The surface we are looking at is a stretch of beta sheet, flanked by a helix, several loops and the C-terminal tail. It belongs to a DHH family phosphoesterase from Haloarcula sp. Atlit-7R, and a 74-residue minibinder lays two helices across it.

Here is the target: MASATGVLRSHGYRAGDLFVSFSEVGAHEGTTATRLRSAGVDLAVICSKQGDKIRVTARASDQMAQQVSLGATLLPTLADEFGGDGGGHDTAGSATVTGADIDSLIDAVLEILRVELGMTFSEVSC

And here is the starting binder: SEELEELRKIIRLLKRIMEPIFVRFYKFFVKFIAEGDDDDDEKLEKLEERFRKYRRAYFRIHRLEEEIDEELSQ

Predicted complex (target, then binder):
């Protein structure tokens, strides 16, 4: 495997009963996001570095998407903030952004969720 | 009340114990999925079920803590 086992970072965030999964991976972005969503994660955001760009792949539950559409709100907002393009469906989409690092992407996603849901997410950590 | 304060301490201790267990399993689960072998669907399904159980347990501890905190604020 050319990357360090395919997962470089993983961070989980909680607000109320909602769980948001953020991961940086080397490959299999769509499958990983889909499997996390199927396992009950409310929003799975997968990032892969591609040169000087970051590709963002996201999957959301129907409940999450009704409040924060991926294709109409989350991904286009990231693309507007960092430069690039993003879109898709309410529950599934992608973006490619050029002016972000992984930490700034995480912060932006959590801020969008705070604004749109009125909820503050906290990292689940040891 | 003193009884509710003691219960809050117990729940917070349970949360401290359960959080690293949940976090470690979550990170393992993400890694298993991302490195996934399509031929191992049965193992994946079992791990998905276990993730749901660990998440449910951990989130329930949080809900209990919130209920106790609310009662103490009255």
């Amino acid at each position: 495997m050319a990357s360090a086992t395919g997962v470089l970072r993983s961070h989980g965030y909680r607000a109320g009963d909602l769980f948001v999964s953020f991961s940086e991976v080397g490959a299999h972005e769509g499958t990983t996001a889909t499997r996390l969503r199927s396992a009950g994660v409310d929003l799975a955001v997968i990032c892969s570095k591609q040169g000087d760009k970051i590709r963002v792949t996201a999957r959301a539950s129907d409940q999450m998407a009704q409040q924060v559409s991926l294709g109409a709100t989350l991904l286009p907002t990231l693309a507007d903030e960092f430069g690039g393009d993003g879109g898709g469906h309410d529950t599934a989409g992608s973006a490619t952004v050029t002016g972000a690092d992984i930490d700034s992407l995480i912060d932006a996603v959590l801020e969008i969720l705070r604004v749109e849901l009125g909820m503050t997410f906290s990292e689940v950590s040891c | 009340s003193e009884e509710l304060e003691e219960l809050r301490k117990i729940i917070r201790l349970l949360k401290r114990i359960m959080e690293p267990i949940f976090v470690r399993f979550y990170k393992f689960f993400v890694k298993f999925i991302a490195e996934g072998d399509d031929d191992d669907d049965e193992k994946l399904e079992k791990l998905e079920e276990r993730f749901r159980k660990y998440r449910r347990a951990y989130f329930r501890i949080h809900r209990l803590e919130e209920e106790i905190d609310e009662e103490l604020s009255q």

Every structure and every effect on binding we discuss comes from computation, not from experiment.

On the binder's first helix, E19, P20 and V23 meet the target's tail, F22 and Y26 lie against the sheet, and F29, V30 and I33 gather around target L36. From the second helix, F51 and F59 reach target F19, while R52, R55, H62 and R63 make polar contacts. Each round alters the best design so far, which we call the parent, and is judged against it.

When K31A is introduced, the complex with the target is predicted to be about as tight as before. The lysine, on the first helix, rests against target V7, and alanine only grazes it. The long side chain seems to contribute little, and we keep the parent.

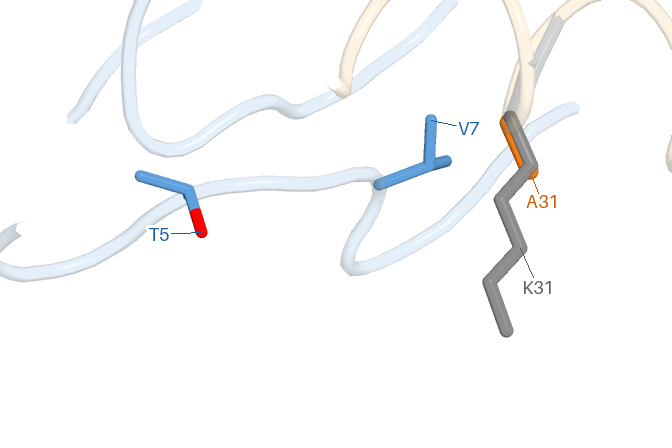
Binder substitution K31A near target T5 and V7, with the old side chain in gray, the new one in orange and target residues in blue. Each close-up shows one of several predicted models, with close polar atoms joined by dashes; a bond that most other predictions lack is treated as absent in the text.

The predicted effect of R52I is that binding gets weaker. On the second helix, isoleucine still leans on target A39 but cannot make arginine's hydrogen bond to the backbone of target S38. Nearby, binder R55 also loses its polar links to target D17, G40 and D42, so the cost could arise at either position.

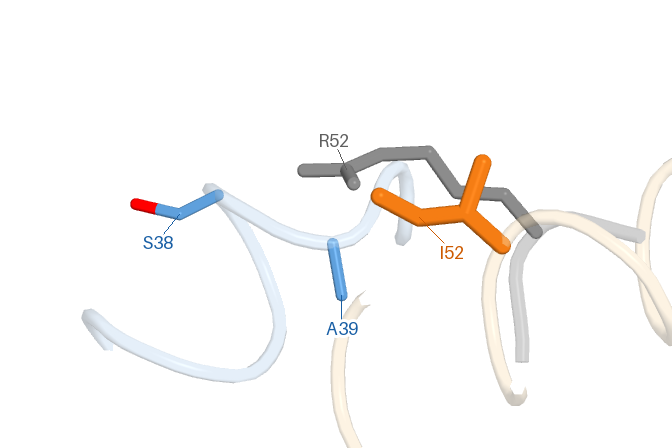
Binder substitution R52I beside target S38 and A39.

If the binder takes on K27M+K31E+F51W+R52I, its engagement with the target is expected to be severely impaired. The variant cannot be placed reliably, so we have no new contacts to read. It replaces the residues that hydrogen-bond to the backbone of target S10 and S38, and enlarges a ring next to target F19, but we cannot divide up the blame.

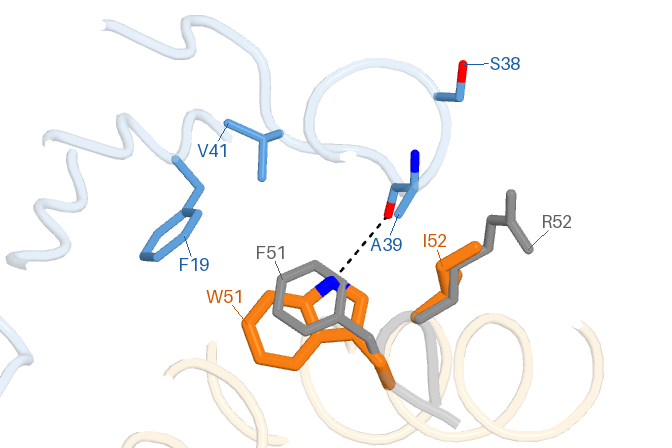
Binder substitutions F51W and R52I with target F19, S38, A39 and V41.

When F59Y is introduced, the modelled complex is weaker. Tyrosine keeps this second-helix position against target R14, D17, L18 and F19, and even adds a hydrogen bond to the L18 backbone. Perhaps that bond does not repay the cost of stripping water from the hydroxyl; the contacts alone do not explain the loss.

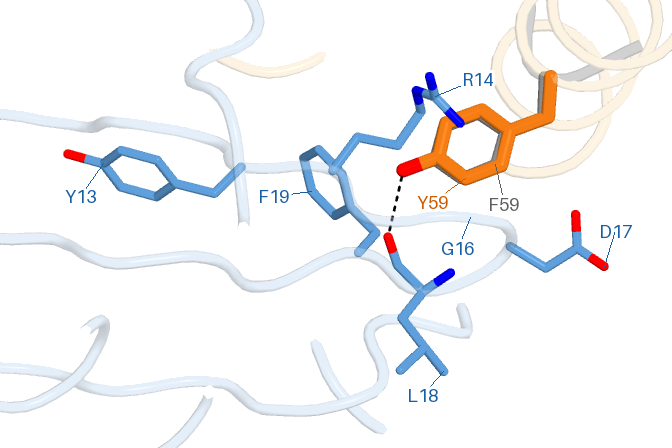
Binder substitution F59Y among target R14, D17, L18 and F19.

The computed effect of F59Q is that binding weakens. Glutamine merely brushes target D17, giving up the ring's broad contact. The first helix also resettles, with binder E19 leaving the tail for target R14. Taken with the tyrosine result, this suggests a site that prefers a wholly nonpolar ring.

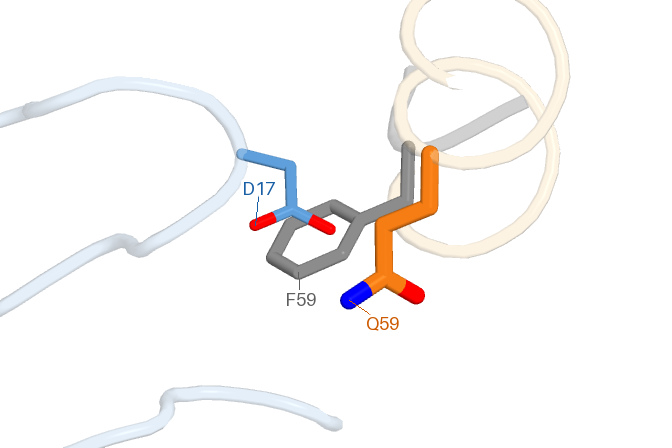
Binder substitution F59Q near target D17, with the old binder laid onto the new pose.

If the binder takes on R55K, its engagement is predicted to be enhanced. Arginine, on the second helix, forms a salt bridge with target D42 and hydrogen bonds to the backbone of target D17 and G40. Lysine instead lies against target F19 and G40. Its flexible hydrocarbon stem may suit the edge of this nonpolar patch better than a broad guanidinium group does. This variant becomes the parent.

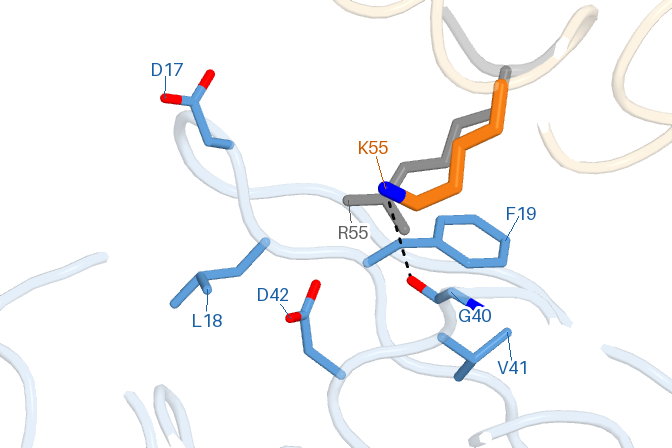
Binder substitution R55K with target D17, F19, G40 and D42.

When V23M+Y26L+V30A+H62Y is introduced, the complex is predicted to be much weaker. Methionine reaches target H11 and G12, but L26 lacks the tyrosine's hydrogen bonds to target H11 and S21, A30 withdraws from target L36, and Y62 touches target R14 without histidine's hydrogen bond. Any of these losses might matter, and this round cannot separate them.

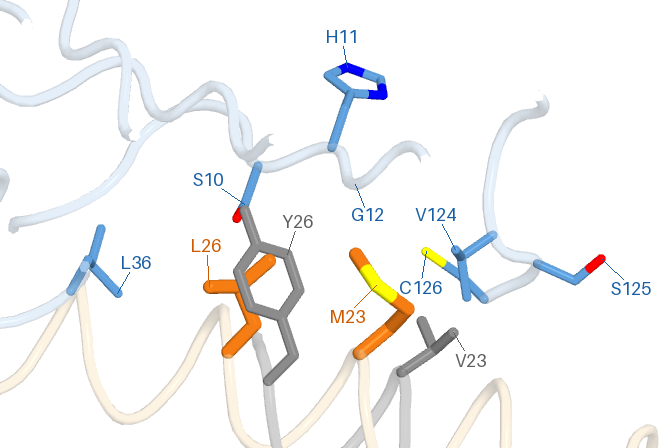
Binder substitutions Y26L and V23M near target S10, H11, G12, V124 and C126.

The expected effect of R52I, now alongside K55, is that binding gets weaker. Again the contact with target A39 survives and the hydrogen bond to the target S38 backbone goes. This time nothing is lost elsewhere, which strengthens the inference that the arginine's own bond is valuable.

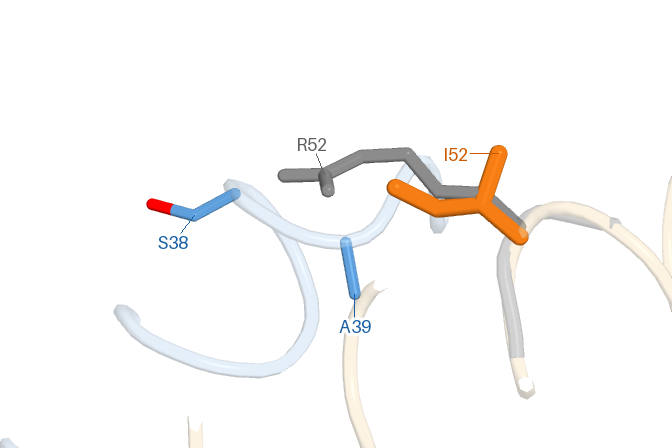
Binder substitution R52I next to target S38 and A39.

If the binder takes on E19R+F29N+L44G+R63S, its modelled engagement is greatly impaired. N29 abandons target L36 and A39, G44 scarcely reaches target R35, and S63 gives up the salt bridge to target D17. R19 stays by target V124, but contact with the tail thins. Lost nonpolar cover is a plausible cause, as is a helix loosened by glycine.

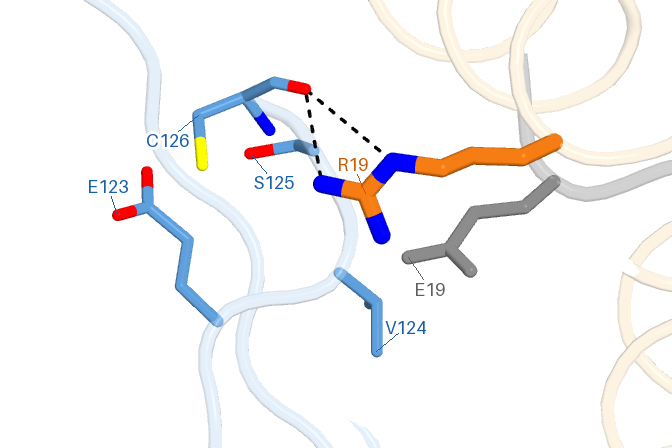
Binder substitution E19R beside target E123, V124, S125 and C126.

When E19M+E35S+F51W+H62N is introduced, the computed complex is far weaker. M19 drops the hydrogen bond to target S125, and S35 leaves target G6. Tryptophan trades contact with target V41 for a bond to the backbone of target A39, while N62 still bonds to target R14. These modest shifts do not readily explain so large a fall.

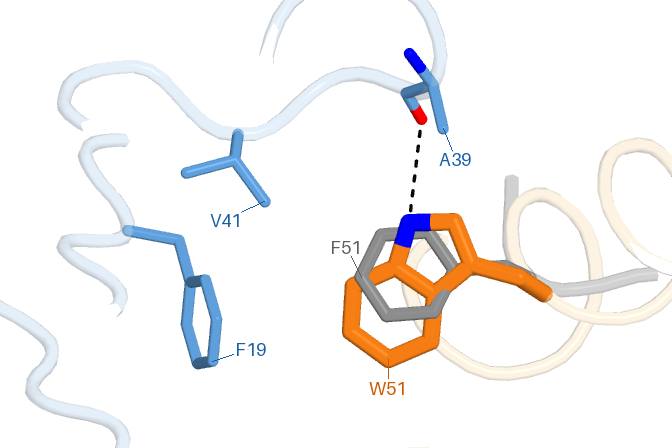
Binder substitution F51W with target F19, A39 and V41.

The predicted effect of Y26F+A34Y+K55Y+F59G is that binding gets much weaker. There are new contacts: Y34 settles against target V7, V25 and their neighbors, and Y55 hydrogen-bonds to target G40 and D42. But F26 loses the tyrosine's hydrogen bonds, and glycine vacates the site between target R14 and F19. Earlier rounds make the loss of binder F59 a suspect, though it is not isolated here.

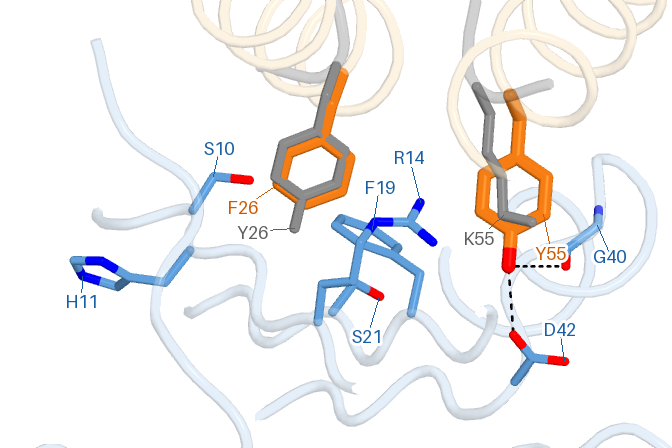
Binder substitutions Y26F and K55Y with target H11, F19, S21, G40 and D42.

If the binder takes on V30Y+F51L+K55R+R63N, its engagement is expected to suffer badly. No dependable arrangement of the complex emerges. Tyrosine may be too bulky for valine's place between target V7 and L36, but the variant also undoes R55K, removes the F51 ring and takes away the charge that pairs with target D17.

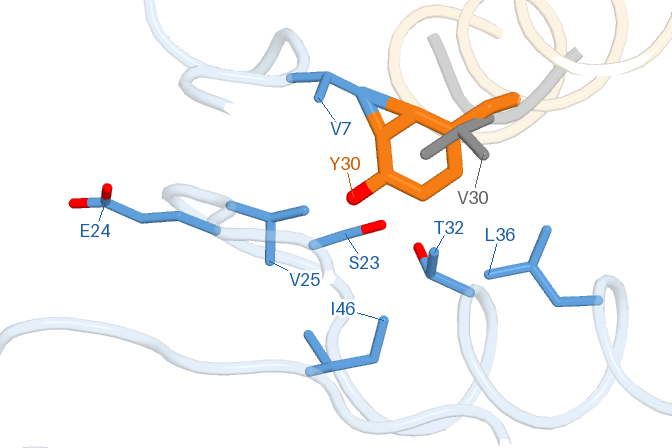
Binder substitution V30Y among target V7, S23, V25, T32 and L36.

When V30A is introduced alone, the predicted complex is weaker. Valine, on the first helix, fits against target V7 and L36, whereas alanine only skims them. The missing methyl groups probably leave a nonpolar hollow underfilled. Our parent still carries just R55K.

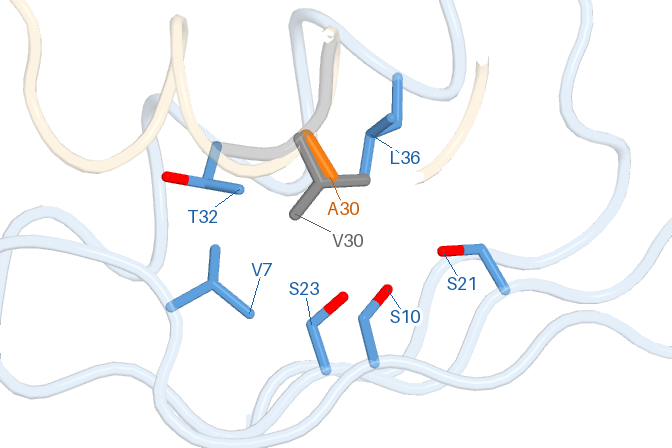
Binder substitution V30A with target V7, S10, S23, T32 and L36.

The computed effect of Y26L+K27R+K31A+I33L is that binding gets stronger. All four sit on the first helix. L26 keeps target F19 and S21 as neighbors without tyrosine's hydrogen bonds, and R27 lets go of the target S10 backbone. A31 touches target V7, and L33 holds target T32 and R35 but no longer L36.

The contacts mostly shrink, so they do not explain the gain. Leucine and alanine favor helices, which might help, but no single substitution earns the credit. We do learn that Y26L, earlier part of a losing set, is acceptable in other company. All four join R55K in the new parent.

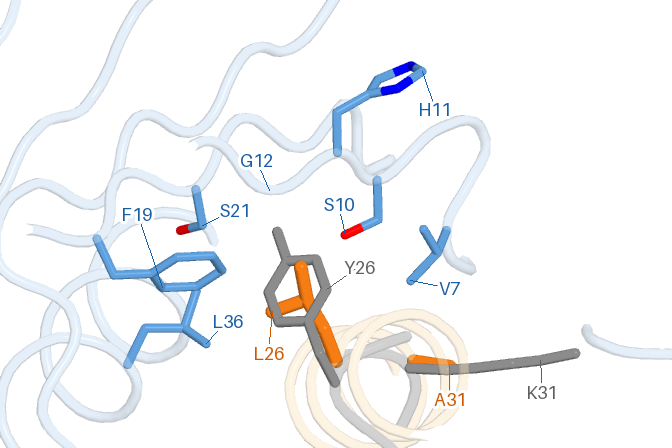
Binder substitutions Y26L and K31A with target V7, S10, H11, F19 and S21.

If this parent takes on V30A, its engagement is predicted to be impaired. Alanine again loses the close fit against target V7 and L36. Binder L33 picks up contact with L36, apparently without making up the difference. The preference for valine thus holds in two different parents.

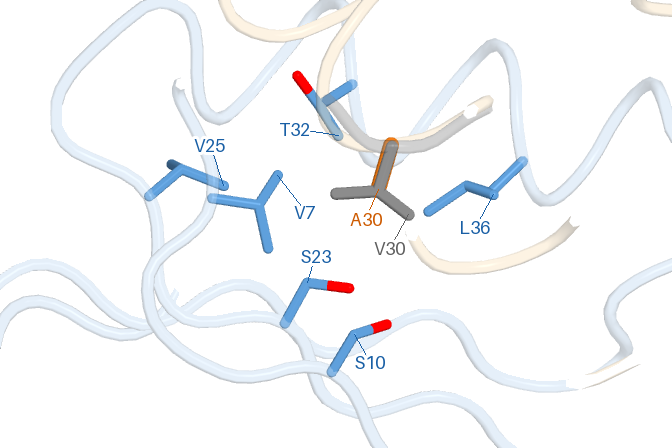
Binder substitution V30A near target V7, S23, T32 and L36.

When E19A is introduced, the modelled complex is about equally tight. Glutamate lies against target V124 and hydrogen-bonds to the backbone of target S125; alanine simply touches S125. Other contacts come and go across the interface, so the bond appears either dispensable or easily offset. The parent stays.

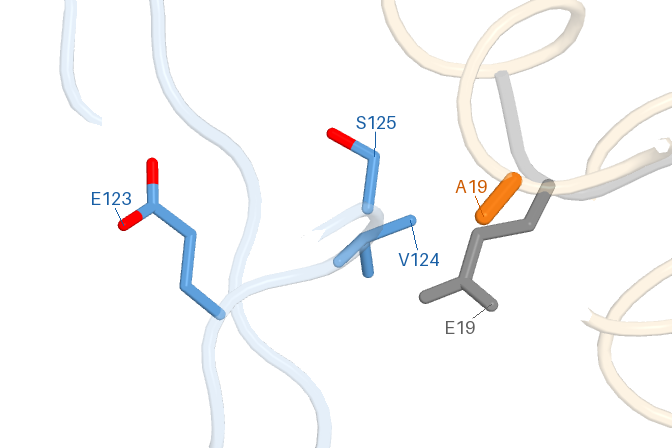
Binder substitution E19A beside target E123, V124 and S125.

The expected effect of D40N is that binding gets neither appreciably stronger nor weaker. This residue sits in the loop between the binder's helices, and neither side chain makes lasting contact with the target. Binder E19 loses its bond to target S125, again at no evident cost. We do not carry the substitution forward.

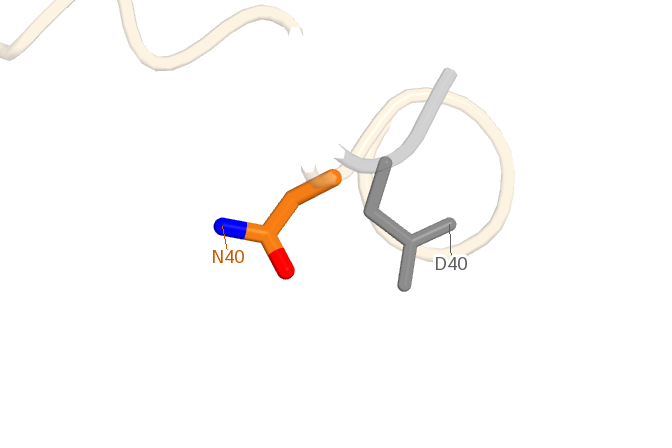
Binder substitution D40N, with no target residue near enough to draw.

If the binder takes on V23L+L33K+E48D+R63V, its computed engagement is severely impaired, and its position on the target becomes uncertain. Lysine would put a positive charge beside target R35, aspartate shortens the side chain that pairs with that arginine, and valine cannot form a salt bridge with target D17. Poorer charge matching is a reasonable guess, though the larger residue facing the tail could also contribute.

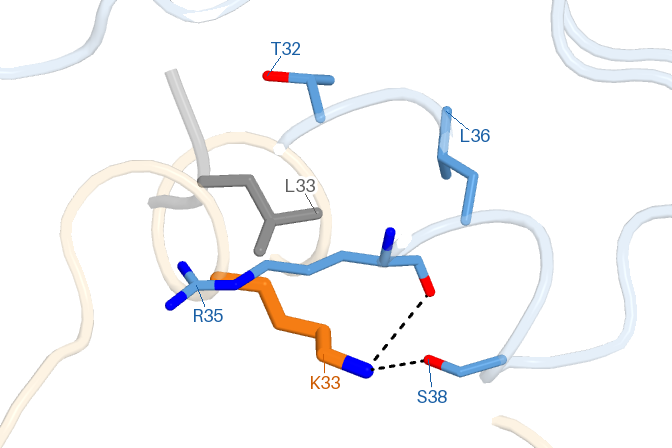
Binder substitution L33K with target T32, R35, L36 and S38.

The best design overall is therefore the starting binder with Y26L+K27R+K31A+I33L+R55K. It is predicted to bind more strongly than the start, and its interface is modelled with confidence.

Here is its sequence: SEELEELRKIIRLLKRIMEPIFVRFLRFFVAFLAEGDDDDDEKLEKLEERFRKYKRAYFRIHRLEEEIDEELSQ

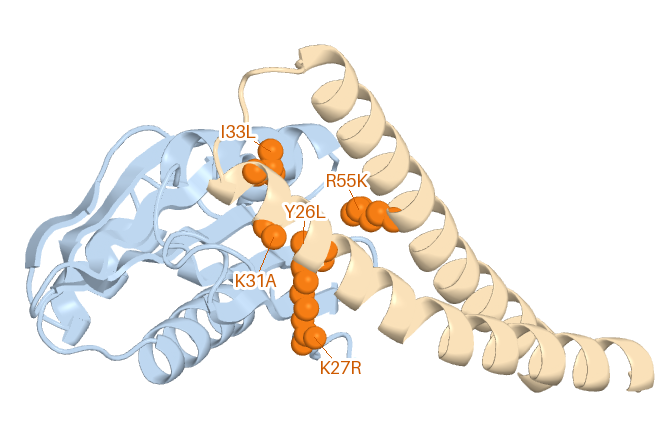
The whole final complex, with the target in pale blue, the binder in pale orange and the side chains that differ from the start as orange spheres.

So what does this target want from a binder? The predictions favor nonpolar cover over target V7, F19, L36 and A39. The clearest evidence is at binder position 59, where phenylalanine beats both tyrosine and glutamine, and position 30, where valine beats alanine. Binder F22, L26, F29, L33 and F51 extend that nonpolar face, while P20, V23 and Y58 meet the tail, although none of these is tested alone.

Around that core, the predictions favor arginine at binder position 52, reaching the backbone of target S38, and lysine over arginine at 55, beside target F19 and G40. The best design also pairs binder E48 with target R35, binder H62 with target R14, and binder R63 with target D17. Binder positions 19, 31 and 40 tolerate the single substitutions we have seen.

They argue against shrinking V30, adding polarity at F59 or trading R52 for isoleucine. More tentatively, since these come only in combinations, they discourage tyrosine at 30, tryptophan at 51 and a positive charge at 33. And they give us no reason to chase hydrogen bonds for their own sake: on this surface, a design can add one and fare worse, or give some up and fare better.